# Antibody substitutions against the single-stranded DNA-binding protein of phage PZA

The target was the single-stranded DNA-binding protein of Bacillus phage PZA: MENTNIVKATFDTETLEGQIKIFNAQTGGGQSFKNLPDGTIIEATAIAQYKQVSDTYGDAKEETVTTIFAADGSLYSAISKTVAEAASDLIDLVTRHKLETFKVKVVQGTSSKGNVFFSLQLSL

The starting antibody Fv, with heavy (HC) and light (LC) chains each numbered sequentially, was: VH: QVQLQESGAGLVKPSETLSLTCGVAGGSISGYYWSWIRQPPGKGLEWIGEIDHSGSTNYNPSLKSRVTISVDTSKSQFSLKLSSVTAADTAVYYCARKPKNPYRLLGFGYWGQGTLVTVSS VL: DIQMTQSPSILSASVGDRVTITCRASQSIFDDLAWYQQKPGKAPTLVIYDASNLLSGVPSRFSGTESGTEFTLTISSLQPDDFATYYCQQYISILPTFGQGTKLEIK

This is the structural model for those sequences.
């Protein structure tokens, strides 16, 4: 477990409980939501963003990880700029309205060049 | 620098079990998936399966009923057994290393030199 | 299973040529694609990962691009060392699959 730089979270990352959530995400891993069907709904209790250095074929690379903590105990993680940007907005909204649980919709988009990307929405 | 080397019998009779070992030098067993990949002569690549240091495996569904992969962490080795072989199992067999990442899958950065196994009576 | 279809199967070219090799996935794989180079009698070696990232030590004449489910390996000025067979491989799923290969031959 190397240096983790917490960017943003819907929970207090300085408490023991918050630190345990981040530790478990980093050591247990989450499912990649690249394998989820478009429009998948995740019943979430938390979202966190953190930076992590990983070894990629001998190169050290810093990645921004977005992890969704589901109510059933599942973790869903992504490493992409598009997801990170959407998650930042969702974290602000969830935090401002003090939501303890919320639905996250995983949405696939298509760029003008036809490349598929992920984004996140809150679902009511 | 990590090095992978396959070893085992190069000739196997039909209906018998193909058995290979991959030795790992110059690196840790943990933190990676260790794979077997084969290539019939003049043909493309087929993934057989993988194992991590804890013994957790994933197998190609097309081969799953005949494949056993195991790991011996004390010897830094992992092995392949493929049962009930036929001539269609004649191939160069490679071992390969895939980085383990909790957030995504990755490709194969290190490969052994490969060993030809011929299935012939 | 995710099918990876390469084209062409054989490409004849001369030293100095710009060549392109294409790989198409049967479904979205995002950028979870590797390119491998294989010389006769040798194991494959990783050239490009995540569709466009050159592995350390790979010459800068190699590049990879992505458009939708179509991936392209380009060699900007072909050198004698580049004549080989090239394979693409997706790694979005637990079951990795490879393209059938493109043999790059001297003209």
């Amino acid at each position: 477990m190397e240096n983790t730089n917490i960017v943003k979270a819907t929970f207090d990352t300085e408490t023991l409980e918050g630190q345990i959530k981040i530790f478990n995400a980093q050591t247990g891993g989450g499912q990649s939501f690249k394998n989820l069907p478009d429009g998948t709904i995740i019943e979430a209790t938390a979202i966190a963003q953190y930076k992590q250095v990983s070894d990629t074929y001998g190169d050290a690379k810093e990645e921004t990880v977005t992890t969704i903590f589901a109510a059933d105990g599942s973790l869903y993680s992504a490493i992409s700029k598009t997801v990170a940007e959407a998650a930042s907005d969702l974290i602000d909204l969830v935090t401002r309205h003090k939501l303890e649980t919320f639905k996250v919709k995983v949405v696939q988009g298509t760029s003008s060049k036809g490349n598929v990307f992920f984004s996140l929405q809150l679902s009511l | 620098q990590v090095q992978l080397q396959e070893s085992g019998a190069g000739l196997v009779k039909p209906s018998e079990t193909l058995s290979l070992t991959c030795g790992v030098a110059g690196g840790s067993i943990s933190g990676y998936y260790w794979s077997w990949i084969r290539q019939p002569p003049g043909k493309g690549l087929e993934w057989i399966g993988e194992i991590d240091h804890s013994g957790s495996t994933n197998y190609n569904p097309s081969l799953k009923s005949r494949v056993t992969i195991s790991v011996d962490t004390s010897k830094s080795q992992f092995s392949l057994k493929l049962s009930s072989v036929t001539a269609a199992d004649t191939a160069v067999y490679y071992c390969a290393r895939k980085p383990k990442n909790p957030y995504r899958l990755l490709g194969f950065g290190y490969w052994g030199q490969g060993t030809l196994v011929t299935v012939s009576s | 299973d995710i099918q990876m279809t390469q084209s062409p199967s054989i490409l004849s070219a001369s030293v100095g040529d710009r060549v392109t090799i294409t790989c198409r996935a049967s479904q979205s794989i995002f950028d979870d694609l590797a390119w491998y180079q294989q010389k006769p009698g040798k194991a494959p070696t990783l050239v490009i990962y995540d569709a466009s990232n050159l592995l350390s030590g790979v010459p800068s004449r190699f590049s990879g691009t992505e458009s939708g489910t179509e991936f392209t390996l380009t060699i900007s000025s072909l050198q004698p060392d580049d004549f080989a067979t090239y394979y693409c491989q997706q790694y979005i799923s637990i079951l990795p699959t490879f393209g059938q290969g493109t043999k790059l031959e001297i003209k």

All structures and binding effects described here were computed, and none was measured experimentally.

## Design 1: HC Y103->F / HC L106->Y / LC F30->D / LC N53->Y

Together these substitutions were predicted to strengthen binding, and the design became the parent, the base for further changes. The pose shifted. Lacking the hydroxyl, HC F103 lost hydrogen bonds to target Y50 and Q52, lay against Q31, S32 and S77 to I79, and paired its backbone with that of I79. HC Y106 added a hydrogen bond to target E63, and LC Y53 rested against target K61.

LC F30 had touched target K34, V116 and F118, whereas aspartate hydrogen-bonded to S80, T82 and the backbone of K81 and T82. Carboxylates often suit such sites at the start of a helix, although no single substitution could be credited here.

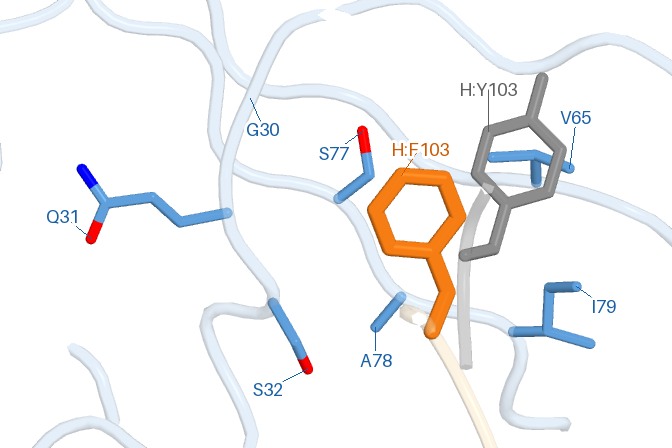
HC Y103->F is shown with the old side chain gray, the new one orange, and target residues including S32, S77 and I79 blue. Here and below, any dashes link polar atoms that lie close in one sampled model; the description keeps to bonds found in a majority of the models.

## Design 2: HC P102->K

Predicted affinity was essentially unchanged, and the parent was kept. Proline had only grazed target S32. Lysine hydrogen-bonded to the target G30 backbone and, through its own backbone, to S32, without a clear benefit.

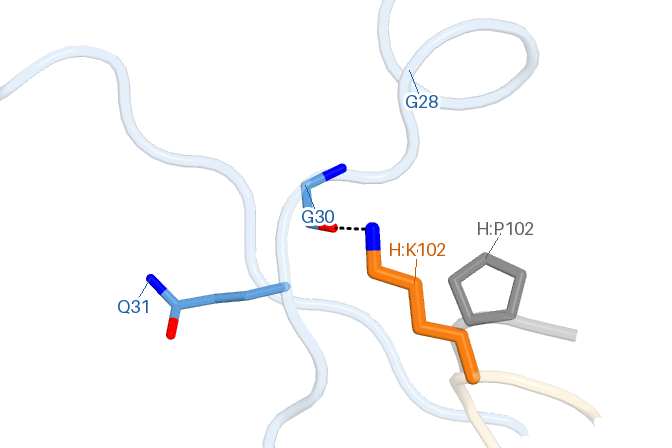
HC P102->K is shown beside target G28, G30 and Q31.

## Design 3: HC F103->Y / LC S28->V / LC Y49->W / LC L55->K

The calculation slightly disfavored this set, which was dropped. HC Y103 kept most of the phenylalanine's contacts but lost target Q31, while LC W49 kept target Y57 and K61 but lost T56. LC V28 remained peripheral, and LC K55 still met target Y57. Small packing losses may have added up.

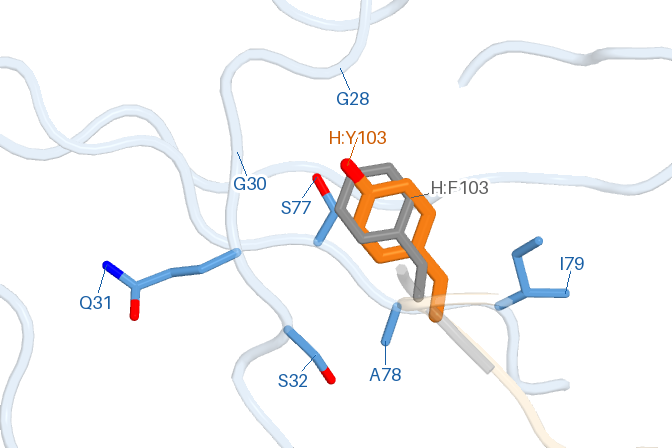
HC F103->Y appears with target Q31, S32 and S77 to I79.

## Design 4: LC S28->L

Leucine was predicted to be tolerated, with no gain, and was not retained. It contacted target F117, where serine had brushed N115 and V116. LC Q27 meanwhile lost target V116, possibly offsetting the new packing.

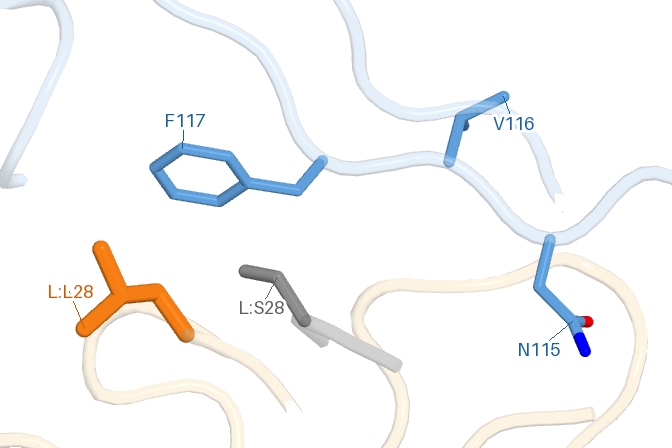
LC S28->L is drawn near target N115, V116 and F117.

## Design 5: HC G107->P / LC D32->E

Predicted affinity increased slightly, making this the new parent. HC P107 preserved glycine's backbone hydrogen bond to target Y57 and added packing against that residue, perhaps also stiffening the loop. LC E32 merely exchanged a glancing contact with target K34 for one with I79. Proline seemed the likelier contributor, but neither change was tested alone.

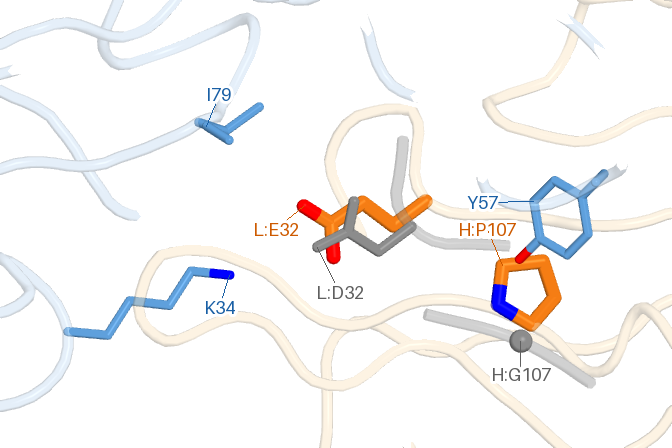
HC G107->P / LC D32->E is shown with target K34, Y57 and I79.

## Design 6: HC F103->T / LC S28->Y / LC E32->Y / LC Y53->K

This combination was predicted to be severely damaging and was discarded. It removed the aromatic rings lying on target I79 and K61 and put bulky tyrosines at marginal positions. The complex could not be modelled reliably, so the new contacts remained unknown.

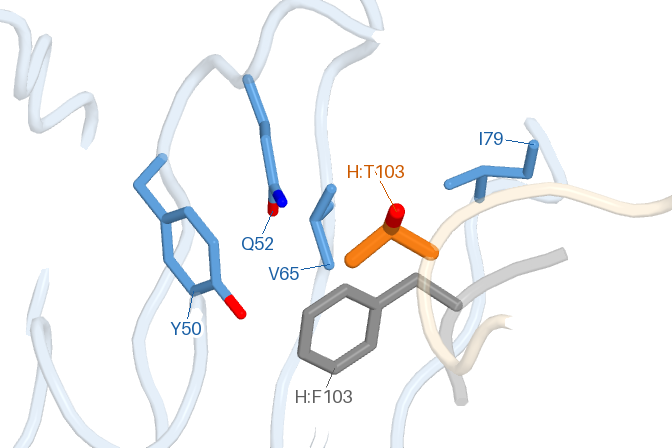
HC F103->T appears near target Y50, Q52, V65 and I79, with the parent overlaid on the new pose.

## Design 7: LC Y53->N

Restoring asparagine was predicted to weaken binding, so tyrosine stayed. The smaller residue made no lasting target contact, and the salt bridge from LC D50 to target K61 also disappeared. The ring had probably held the flexible lysine in place for that pairing.

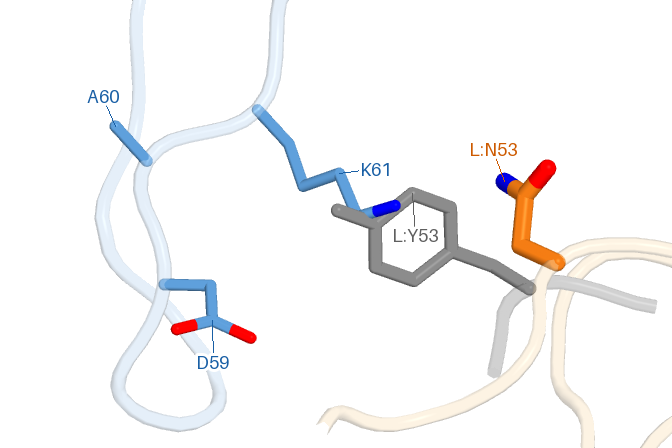
LC Y53->N is shown beside target D59, A60 and K61.

## Design 8: HC P107->R / LC Y53->D

Predicted affinity decreased sharply, and the parent stood. Charged side chains replaced the rings that had rested on target Y57 and K61. Losing that packing was a plausible cause, but the resulting pose was too uncertain to confirm it.

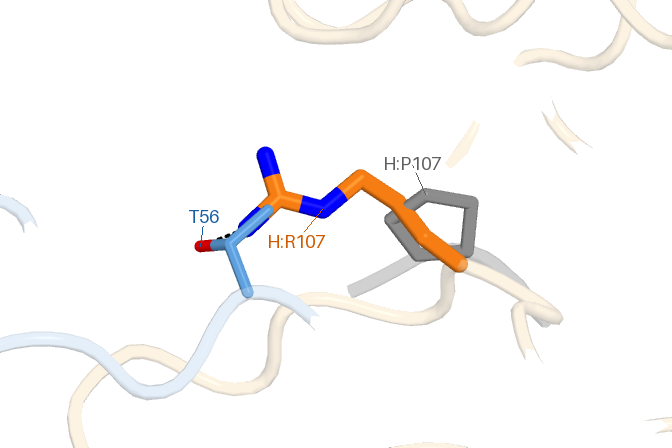
HC P107->R is drawn near target T56, with the parent superimposed on the new pose.

## Design 9: LC Q27->S

The calculation was indifferent to this substitution, and it was left behind. Glutamine had touched target N115, while serine hydrogen-bonded to S112 and the S111 backbone. This edge of the interface apparently accepted either arrangement.

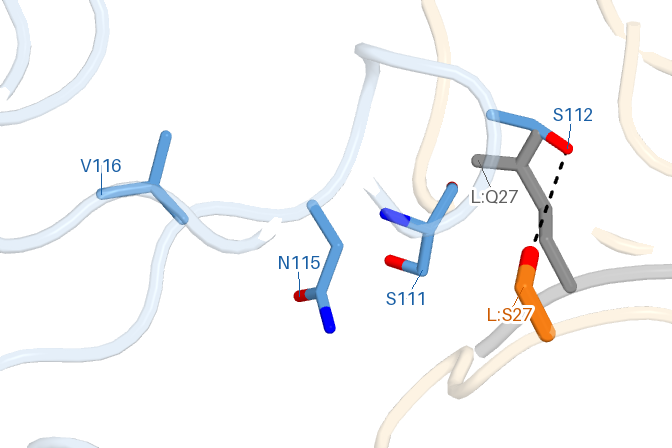
LC Q27->S appears with target S111, S112, N115 and V116.

## Design 10: HC P99->E / HC Y106->I / LC D30->H / LC E32->D

These changes were strongly disfavored by the calculation and were not kept. They removed the proline against target T56 and Y57, the hydroxyl bonded to E63, and the carboxylate at S80 to T82. Without a dependable pose, the damage could not be apportioned.

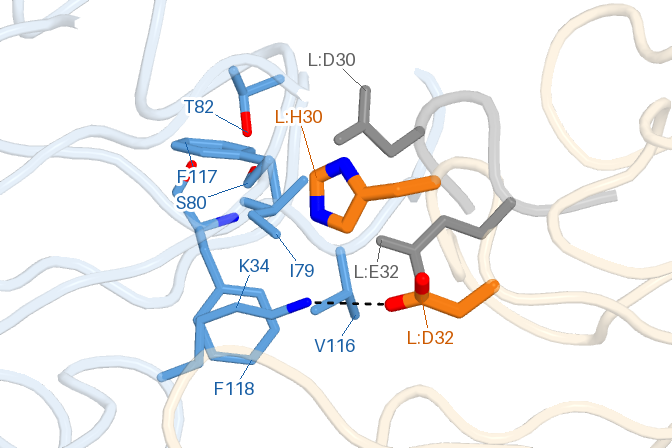
LC D30->H / LC E32->D is shown with target residues including K34, I79, S80 and T82.

## Design 11: LC D50->Y

Tyrosine was predicted to weaken binding, and aspartate was retained. The ring contacted target K61 and hydrogen-bonded to E63, removing a close approach of negative charges. However, salt bridges from LC D50 to target K61 and from HC R104 to target E63 were lost, and these apparently mattered more.

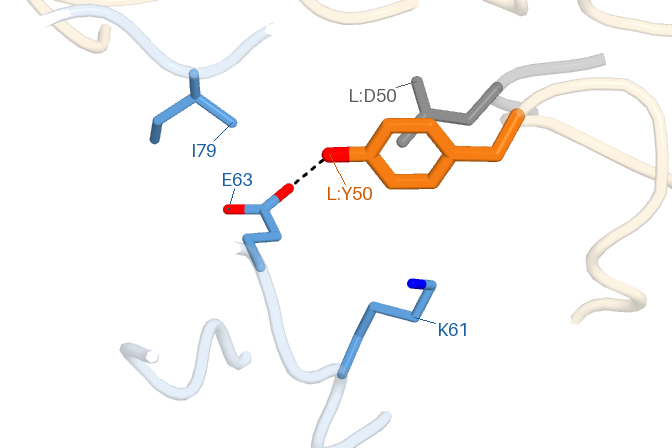
LC D50->Y is drawn beside target K61, E63 and I79.

## Design 12: HC P102->K

On the current parent, lysine was predicted to be slightly advantageous and was carried forward. It again replaced a faint contact with target S32 by a hydrogen bond to the G30 backbone. The same substitution had been neutral in design 2, before HC P107 and LC E32 were present. The contacts did not explain this small difference.

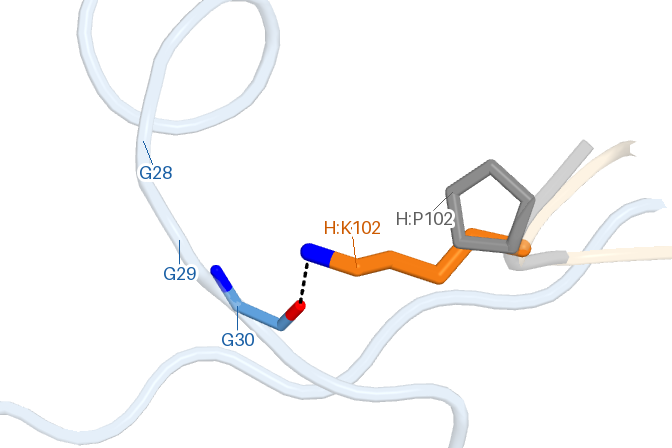
HC P102->K appears near target G28, G29 and G30.

## Design 13: LC Q27->W / LC L55->N

Predicted affinity decreased greatly, and the pair was rejected. LC W27 lay against target T110, S111 and F117 instead of N115 and V116, while LC N55, like leucine, hardly reached the target. Elsewhere, HC Y106 lost its hydrogen bond to target E63, and LC D30 lost its bond to the target K81 backbone. Peripheral changes may thus have disturbed central contacts.

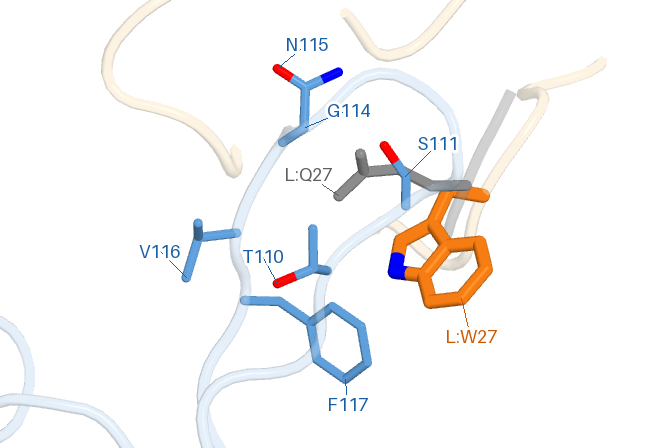
LC Q27->W is shown with target T110, S111 and G114 to F117.

## Design 14: HC F103->Y / LC D30->H

This pair was predicted to weaken binding substantially, leaving the parent in place. HC Y103 reproduced the phenylalanine's contacts, but LC H30 only leaned on target T82, losing the aspartate's hydrogen bonds to S80 through T82. Since HC Y103 had accompanied only a slight decline in design 3, histidine was the more probable cause.

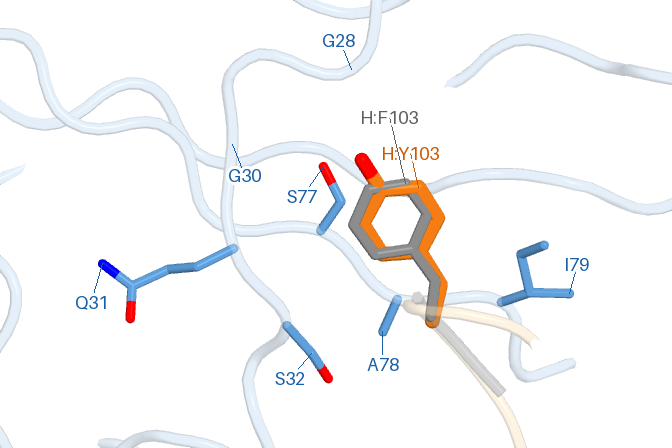
HC F103->Y is drawn among target residues including S32, S77, A78 and I79.

## Design 15: LC D50->Q

The calculation disfavored glutamine, which was not adopted. A neutral hydrogen bond to target K61 replaced the salt bridge and packing, and new contacts between LC S28 and target V116 did not compensate. As in design 11, the negative charge appeared valuable despite nearby target E63.

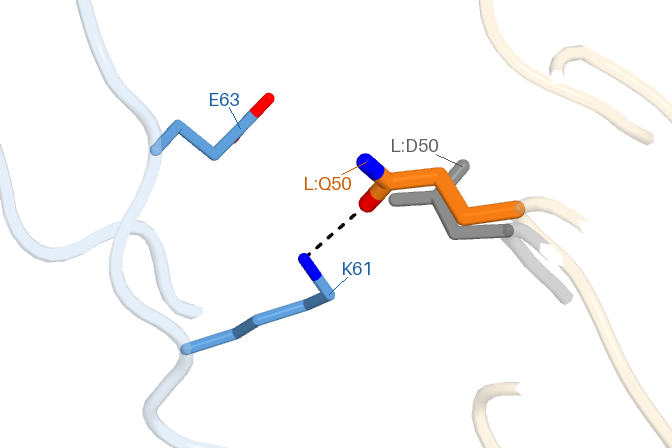
LC D50->Q appears beside target K61 and E63.

## Design 16: HC F103->D / LC D31->Q

These substitutions were predicted to be damaging and were dropped. HC D103 kept the backbone pairing with target I79 and gained a hydrogen bond to S77, but lost packing on S32. Placing a charge against target A78 and I79 was probably costly. LC Q31 still touched target K81, although neighboring LC D30 lost its bonds to the target backbone.

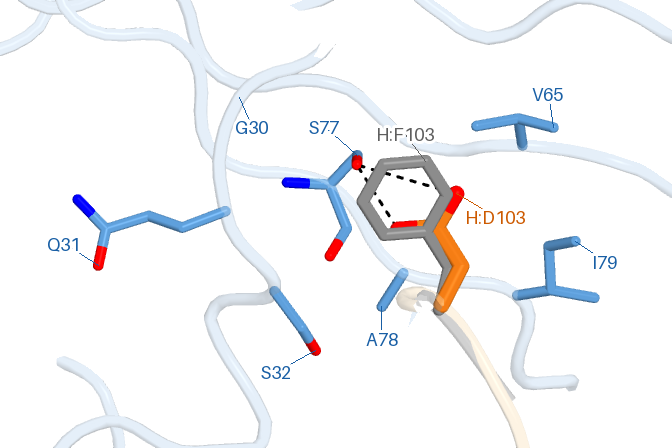
HC F103->D is shown near target S32, V65 and S77 to I79.

## Design 17: HC G109->Y / LC D31->N

Predicted affinity decreased, so the parent was unchanged. HC Y109 packed against target Y57, which glycine had scarcely reached, and LC N31 stayed on target K81. The contacts offered no clear explanation, though losing the negative charge near that lysine or glycine's backbone freedom might have contributed.

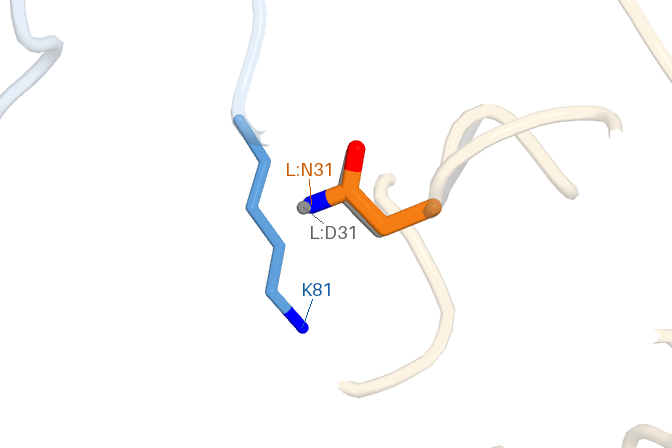
LC D31->N is drawn beside target K81.

## HC P102->K / HC Y103->F / HC L106->Y / HC G107->P / LC F30->D / LC D32->E / LC N53->Y

Design 12, which inherited the substitutions of designs 1 and 5, was the best overall. The calculation strongly favored it over the start and modelled its interface with confidence.

Its sequence was: VH: QVQLQESGAGLVKPSETLSLTCGVAGGSISGYYWSWIRQPPGKGLEWIGEIDHSGSTNYNPSLKSRVTISVDTSKSQFSLKLSSVTAADTAVYYCARKPKNKFRLYPFGYWGQGTLVTVSS VL: DIQMTQSPSILSASVGDRVTITCRASQSIDDELAWYQQKPGKAPTLVIYDASYLLSGVPSRFSGTESGTEFTLTISSLQPDDFATYYCQQYISILPTFGQGTKLEIK

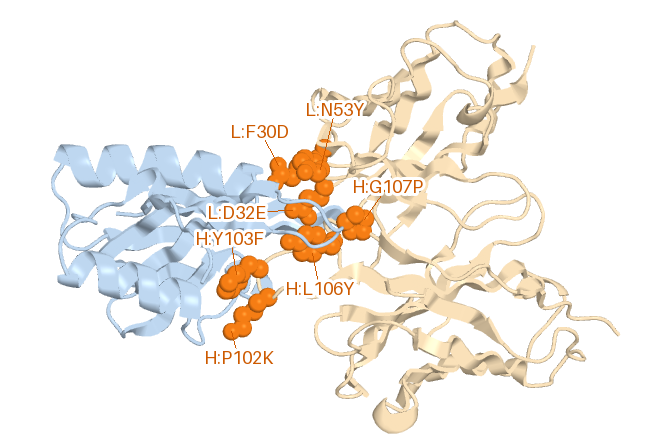
The final complex is shown with the target pale blue, the binder pale orange, and side chains differing from the start as orange spheres.

## What the predictions favored

On the light chain, the predictions favored aspartate at LC 30 to hydrogen-bond with target S80 to T82. Target K61 was best served by aspartate at LC 50 and tyrosine at LC 53, both supported by single substitutions.

On the heavy chain, they favored phenylalanine at HC 103 against target S77 to I79, tyrosine at HC 106 reaching target E63, and prolines at HC 99 and 107 against target Y57. These preferences, like that at LC 30, were inferred from combined changes. Lysine at HC 102 offered at most a small benefit.

The predictions argued against neutralizing LC D30, LC D50 and possibly LC D31, or replacing the interface rings with small polar or charged residues. Extra contacts from LC 27 and 28 brought no predicted gain.